Designing a nanobody against archaeal ribosomal protein eS27

A phenylalanine on a beta strand is the landmark of this site on eS27, an archaeal protein of the small ribosomal subunit. Hydrophobic side chains lie near it, with charged residues around them. Every structure and outcome here is a computed prediction, and none comes from an assay.

Target sequence: MPQIKQLILTPRSAFLKIKCPKCGMERIVFSHSTHKVYCEGCGELLVIPTGGKAIINSKEIKRVDL

Starting nanobody: QVQLQESGGGLVQAGGSLRLSCAASGSIVSDYIMGWYRQAPGKQRELVAVIVDRGTDYADSVKGRFTISRDNAKNTVYLQMDSLRPEDTAVYYCNAQDKYYNYGRYWGQGTQVTVSS

Predicted starting complex, target first:
């Protein structure tokens, strides 16, 4: 009998609440951002795109999910 | 590409309630990360509430008192503000943000909320 192939769920993208490490301003970012994102309060670079999961410069990250 | 118009601000006594509305045109609110921000004089603008898809989140200072909601038929986002406090006094801004951060963020002109003690 053939084995039932397990459906592999890839990690889903998410909308994330992040906090600027320099000034504390919060905003929402996409986990797979295609653009650099800068803090609107102080200009700190918060998000660096990679072609997949972005590098996020925040010590506090919370998913905004169901 | 999306235009936002806030309304519903005003003067209210502490403990009272207000409902802010953010009417959108030019695009559908369900296609965006929709949020409410506020800025008190001399303070940095802060995130108050956000709604995206079926998810919501709030600033700790407003949890349990404020509720964000979306009415897709009216293309409008609301902020129900209950148990208002003097520290909630600020200009409240509606924000629409591209879900994938490929294109800018859009702001309304703001609506003043003043809570007297």
């Amino acid at each position: 009998m053939p084995q039932i192939k397990q459906l592999i769920l890839t990690p889903r993208s998410a909308f994330l609440k992040i906090k600027c490490p320099k000034c504390g301003m919060e905003r929402i970012v996409f986990s797979h951002s295609t653009h650099k994102v800068y803090c609107e309060g102080c200009g700190e670079l918060l998000v660096i795109p990679t072609g997949g999961k972005a590098i996020i410069n925040s010590k506090e990250i919370k998913r905004v999910d169901l | 590409q999306v235009q936002l118009q806030e309304s519903g601000g005003g003067l209210v006594q502490a403990g009272g309630s207000l409902r802010l509305s953010c009417a959108a045109s030019g695009s559908i609110v369900s296609d965006y990360i929709m949020g409410w921000y506020r800025q008190a004089p001399g303070k940095q603008r802060e995130l108050v509430a956000v709604i995206v898809d079926r998810g919501t989140d709030y600033a700790d200072s407003v949890k349990g008192r404020f509720t964000i909601s979306r009415d897709n038929a009216k293309n409008t986002v609301y902020l129900q503000m209950d148990s208002l406090r003097p520290e909630d006094t600020a200009v409240y801004y509606c924000n629409a943000q591209d879900k994938y951060y490929n294109y800018g963020r859009y702001w309304g002109q703001g609506t003043q909320v003043t809570v007297s003690s």

Numbering runs sequentially along each chain, not by an antibody scheme. At the start, the nanobody's I33, V52 and K99 rest against that phenylalanine, target F15. Binder D57 forms salt bridges with target K17 and K62, and binder R105 forms one with target E40. Each round modifies the parent, meaning the best design so far, and is compared with it.

Round 1 makes D53->I in CDR2 and Q97->Y in CDR3, and is predicted to diminish binding sharply. Binder D53 only grazes target F15, whereas Q97 hydrogen-bonds to the backbone of target I28. A bulky tyrosine may be unable to reproduce that bond, but the variant has no reliable placement from which to judge. The parent stays.

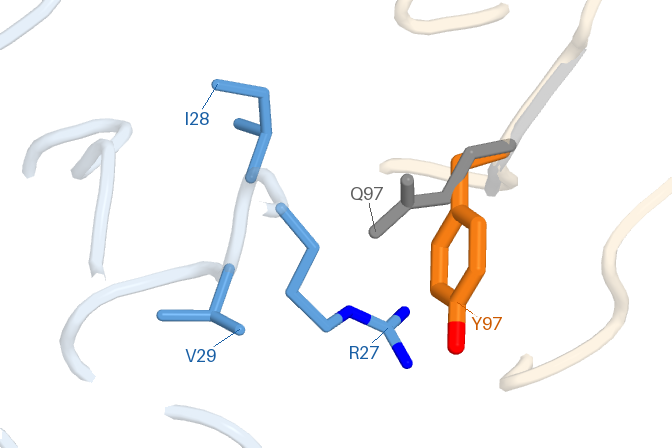
Q97->Y overlaid on the parent's pose near target R27, I28 and V29, with the old side chain gray, the new one orange and target residues blue. In every panel, a dashed line is a polar contact in that particular model; the description keeps to bonds found in a majority of the models.

Round 2 combines V50->S in CDR2 with G104->A in CDR3, which is expected to help. Serine touches target I28 as valine did, and position 104 makes no lasting contact either way. Binder L47 now reaches I28 and V52 reaches target D65, though binder D53 comes close to D65's like charge. The smaller serine may let the surfaces settle together, or alanine may steady the loop. This design becomes the parent.

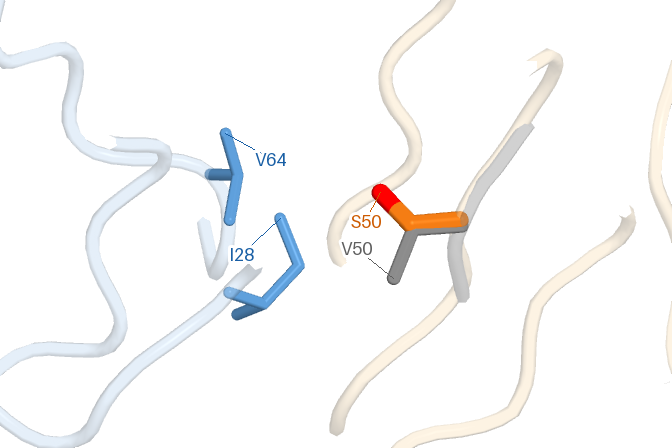
V50->S beside target I28 and V64.

Round 3 tries G55->L in CDR2 and K99->L in CDR3, and the pair is expected to hurt badly. In the parent, G55 skims target V64, D65 and L66, and K99 lies against F15. Leucine seems suited to such neighbors, yet the variant finds no convincing pose. The CDR2 turn may need glycine's flexibility, or F15 may suit lysine's long, unbranched chain.

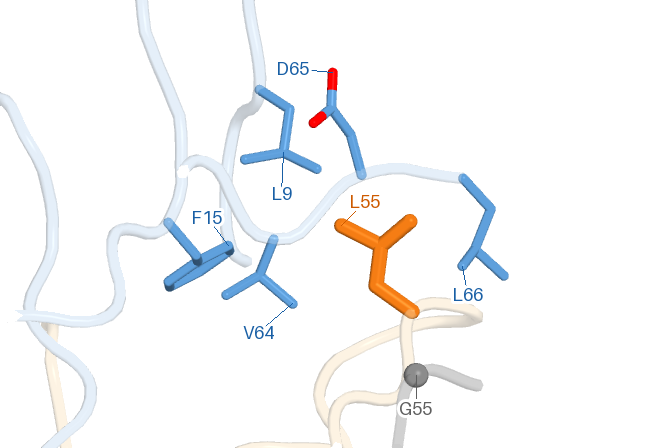
G55->L with target F15, V64, D65 and L66.

With I33->W in CDR1 and R105->K in CDR3, round 4 is predicted to diminish binding greatly. Binder I33 fits against target F15 and I28, where tryptophan may be too large. Lysine keeps the charge that pairs R105 with E40 but lacks arginine's broad hydrogen-bonding tip. No dependable complex emerges to separate these explanations.

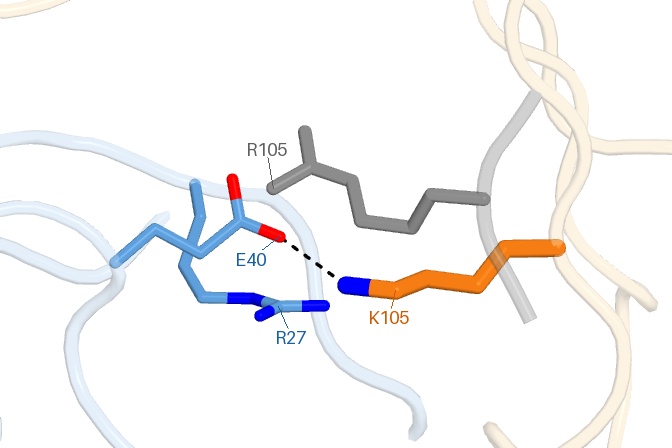
R105->K near target R27 and E40.

Round 5 pairs K99->L with Y100->F, both in CDR3, and is expected to hurt severely. The parent's K99 contacts target F15, and its Y100 contacts F15 and F30. The variant cannot be placed with confidence. Since phenylalanine keeps the ring and K99->L also features in round 3, the leucine is the likelier cause.

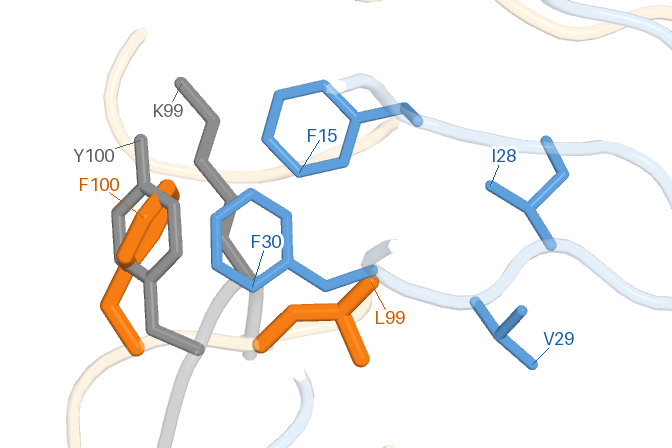
K99->L and Y100->F among target F15, I28, V29 and F30.

In round 6, S50->M and the CDR3 substitution Y103->L are predicted to diminish binding steeply. Binder S50 sits against target I28, while Y103 has no stable partner. Methionine could crowd a spot where valine and serine both fit, although the variant's pose is too uncertain to show it.

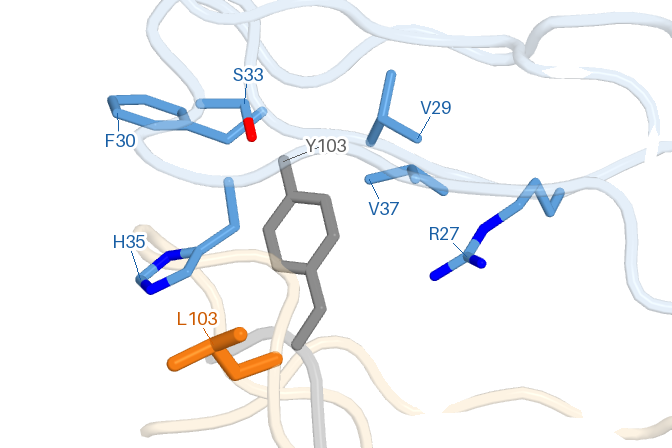
Y103->L near target F30, S33, H35 and V37.

Round 7 alters CDR2 with G55->P and D57->G, and is expected to hurt considerably. Neither new residue holds on to the target. The salt bridges to K17 and K62 disappear, and binder V52 loses target V64 and D65. Removing the carboxylate and stiffening the turn with proline plausibly loosen this whole side of the interface.

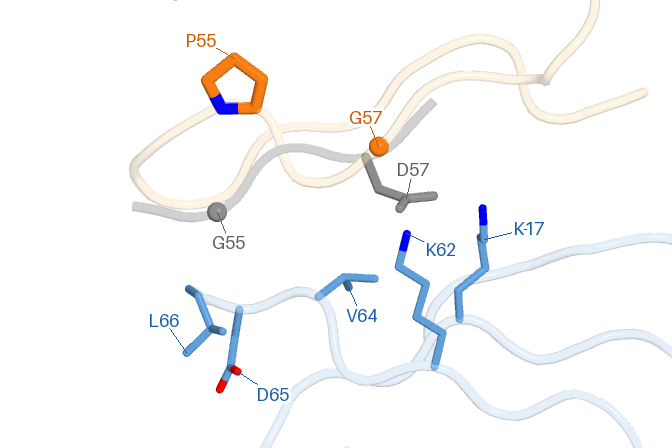
G55->P and D57->G with target K17, K62, V64, D65 and L66.

Round 8 brings I33->V and V52->L, which are predicted to leave binding about the same. Valine keeps the contacts with target F15 and I28. Leucine keeps F15 but trades V64 and D65 for L66, while the framework's Q44 and R45 pick up target C23 and M25. These aliphatic swaps appear tolerable together, but the round 2 design remains the parent.

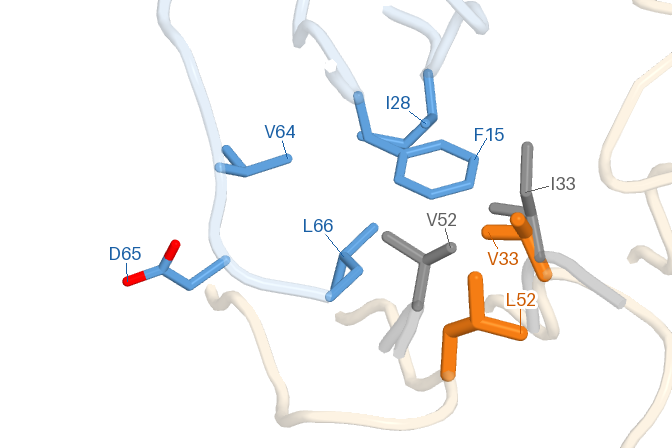
I33->V and V52->L around target F15, I28, V64 and L66.

Round 9 tests G55->Q with N102->T in CDR3, and the two are expected to hurt heavily. Both original residues touch the target only lightly, N102 at H35, so their contacts do not explain why the variant lacks a credible pose. A change in loop shape is one possibility.

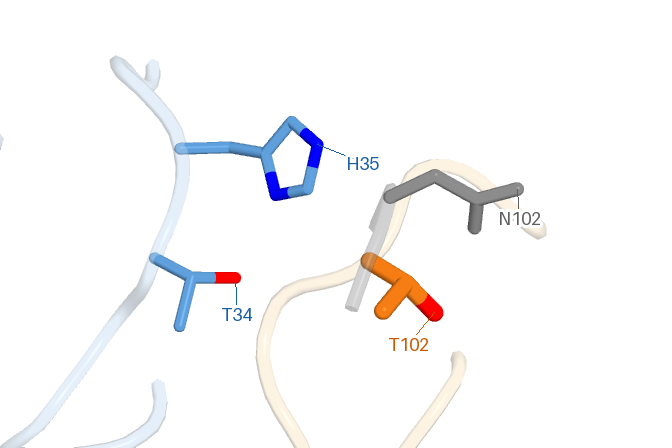
N102->T overlaid on the parent's pose near target T34 and H35.

G55->N and R105->P, in round 10, are predicted to diminish binding drastically. Proline cannot replace the salt bridge to target E40, and it constrains the CDR3 backbone. Asparagine often stands in for glycine in turns, but with no trustworthy pose its own effect is unknown.

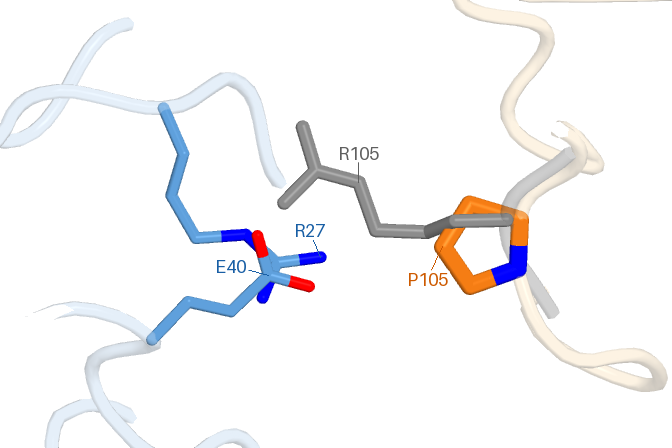
R105->P overlaid on the parent's pose near target R27 and E40.

Round 11 joins V52->I to R105->L and is expected to hurt a great deal. Isoleucine is a modest enlargement against target F15, V64 and D65. Leucine removes the positive charge facing E40, which seems the greater disruption, though the variant again has no settled placement.

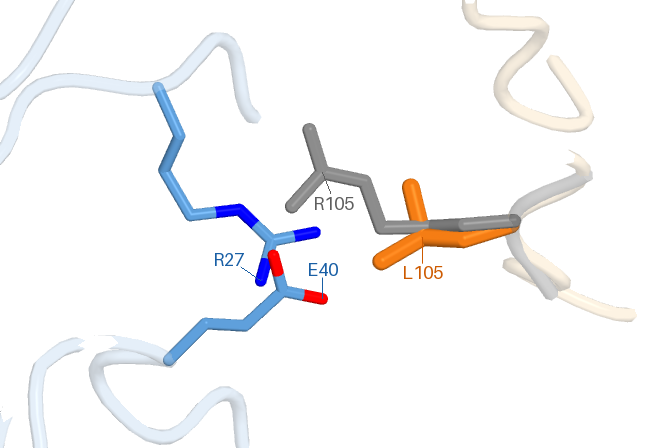
R105->L overlaid on the parent's pose near target R27 and E40.

Round 12 puts Y101->N and R105->E into CDR3, and is predicted to diminish binding by a wide margin. Binder Y101 only brushes target T34 and H35. Glutamate at 105 could relieve the repulsion from target R27, but would also repel E40. No reliable pose results, which hints that E40 is the more important neighbor.

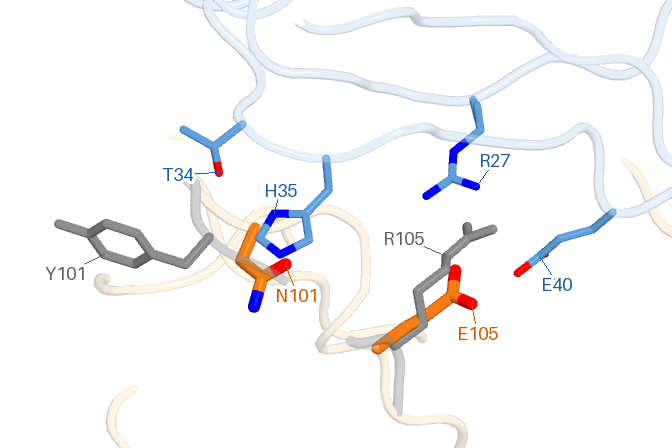
Y101->N and R105->E overlaid on the parent's pose with target R27, T34, H35 and E40.

Round 13 makes Y100->F and Y101->D, a combination predicted to boost binding. Phenylalanine keeps the contacts with target F15 and F30, and aspartate turns a glancing touch into a hydrogen bond with H35. That bond may account for the gain, even as binder S50 slips from I28 and R105 packs less closely on E40. The acceptance of F100 also adds to the suspicion on K99->L in round 5. Both substitutions carry forward.

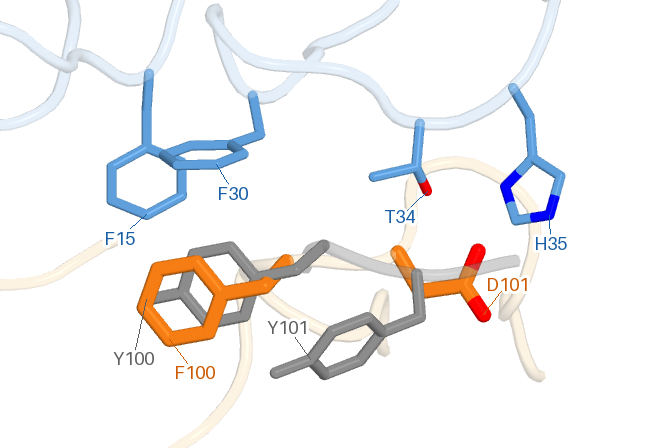
Y100->F and Y101->D with target F15, F30, T34 and H35.

In round 14, D57->M and D101->E are expected to hurt substantially. Glutamate keeps the hydrogen bond to target H35 and adds one to T34. Methionine lies against K17 and V64 but forfeits both salt bridges, and binder V52 loses D65. The lost charge is the likelier cause, since hydrophobic contact cannot compensate the two lysines' charges.

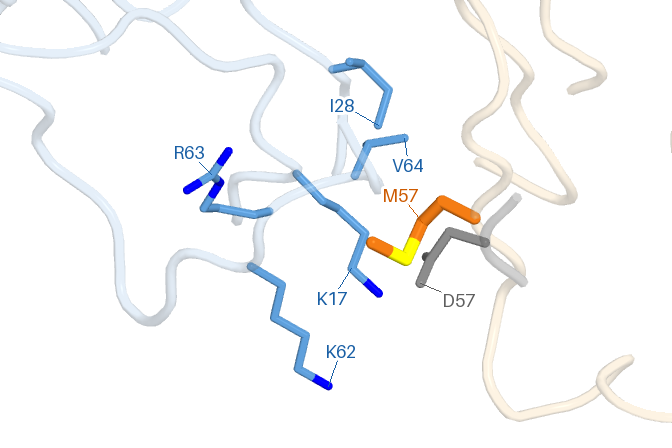
D57->M among target K17, I28, K62 and V64.

Round 15 combines D31->N in CDR1 with Y103->T, and is expected to help. Position 31 has no lasting contact in either form. Y103 by now rests on target H35, and the smaller threonine keeps that contact, while binder R105 regains its packing on E40. CDR3 may sit more comfortably, but the contacts leave the cause open. This design is the new parent.

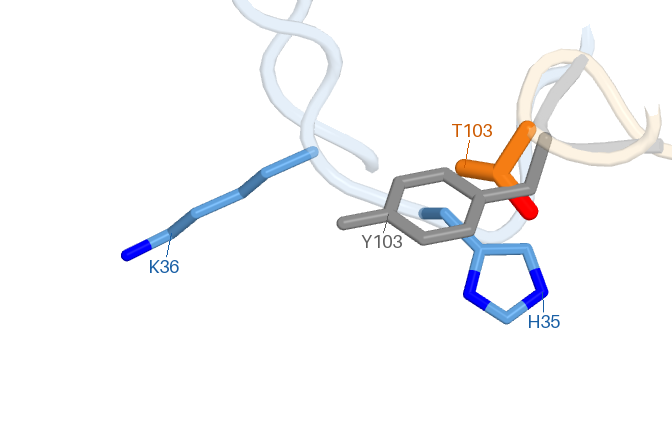
Y103->T beside target H35 and K36.

Round 16, with D57->V and R105->Q, is predicted to diminish binding strongly. Valine touches target K17 and V64 but loses K62, and glutamine offers E40 only a neutral hydrogen bond. Both positions still meet the target, so the loss of their salt bridges is a plausible explanation.

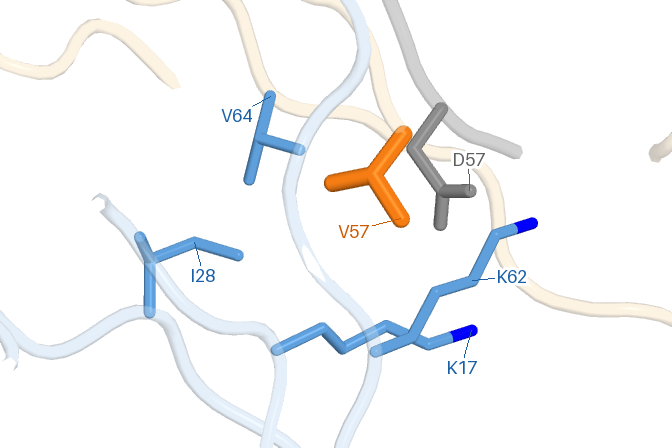
D57->V among target K17, I28, K62 and V64.

The best design overall is that of round 15, carrying D31->N, V50->S, Y100->F, Y101->D, Y103->T and G104->A. It is predicted to bind far better than the start, with a confidently modelled interface.

Final nanobody: QVQLQESGGGLVQAGGSLRLSCAASGSIVSNYIMGWYRQAPGKQRELVASIVDRGTDYADSVKGRFTISRDNAKNTVYLQMDSLRPEDTAVYYCNAQDKFDNTARYWGQGTQVTVSS

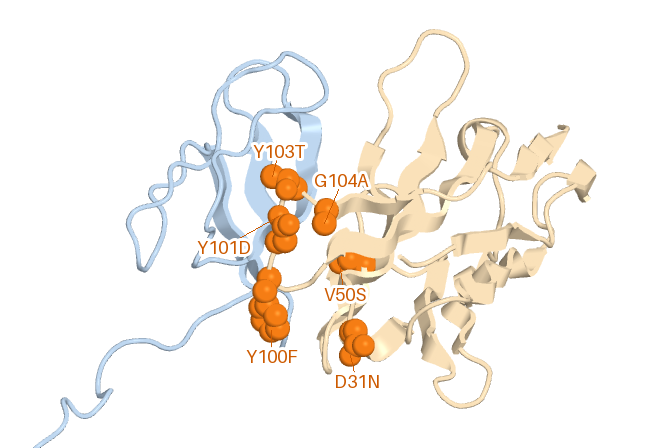
The final complex, with the target pale blue, the binder pale orange and side chains that differ from the start as orange spheres.

In this model, binder N102 nestles against target V29, F30 and V37 and hydrogen-bonds to R27, F30 and S33. The framework's R45 adds a salt bridge to E40, while D101's bond to H35 is no longer evident.

The predictions favor a hydrophobic center held by complementary charges, though paired substitutions leave each position's share uncertain. Target F15 and I28 suit medium aliphatic side chains at binder 33 and 52, a small residue at 50 and the lysine at 99. Target F30 suits an aromatic ring at 100. Glutamine at 97 and asparagine at 102 supply hydrogen bonds to the target's backbone, and compact polar residues at 101 and 103 are favored near H35. Aspartate at 57 should face K17 and K62, arginine at 105 should face E40, and glycine is best kept at 55, since every variant replacing any of these three fares much worse. The predictions also argue against much larger side chains at 33 or 50, leucine at 99, and trading a salt bridge for hydrophobic contact.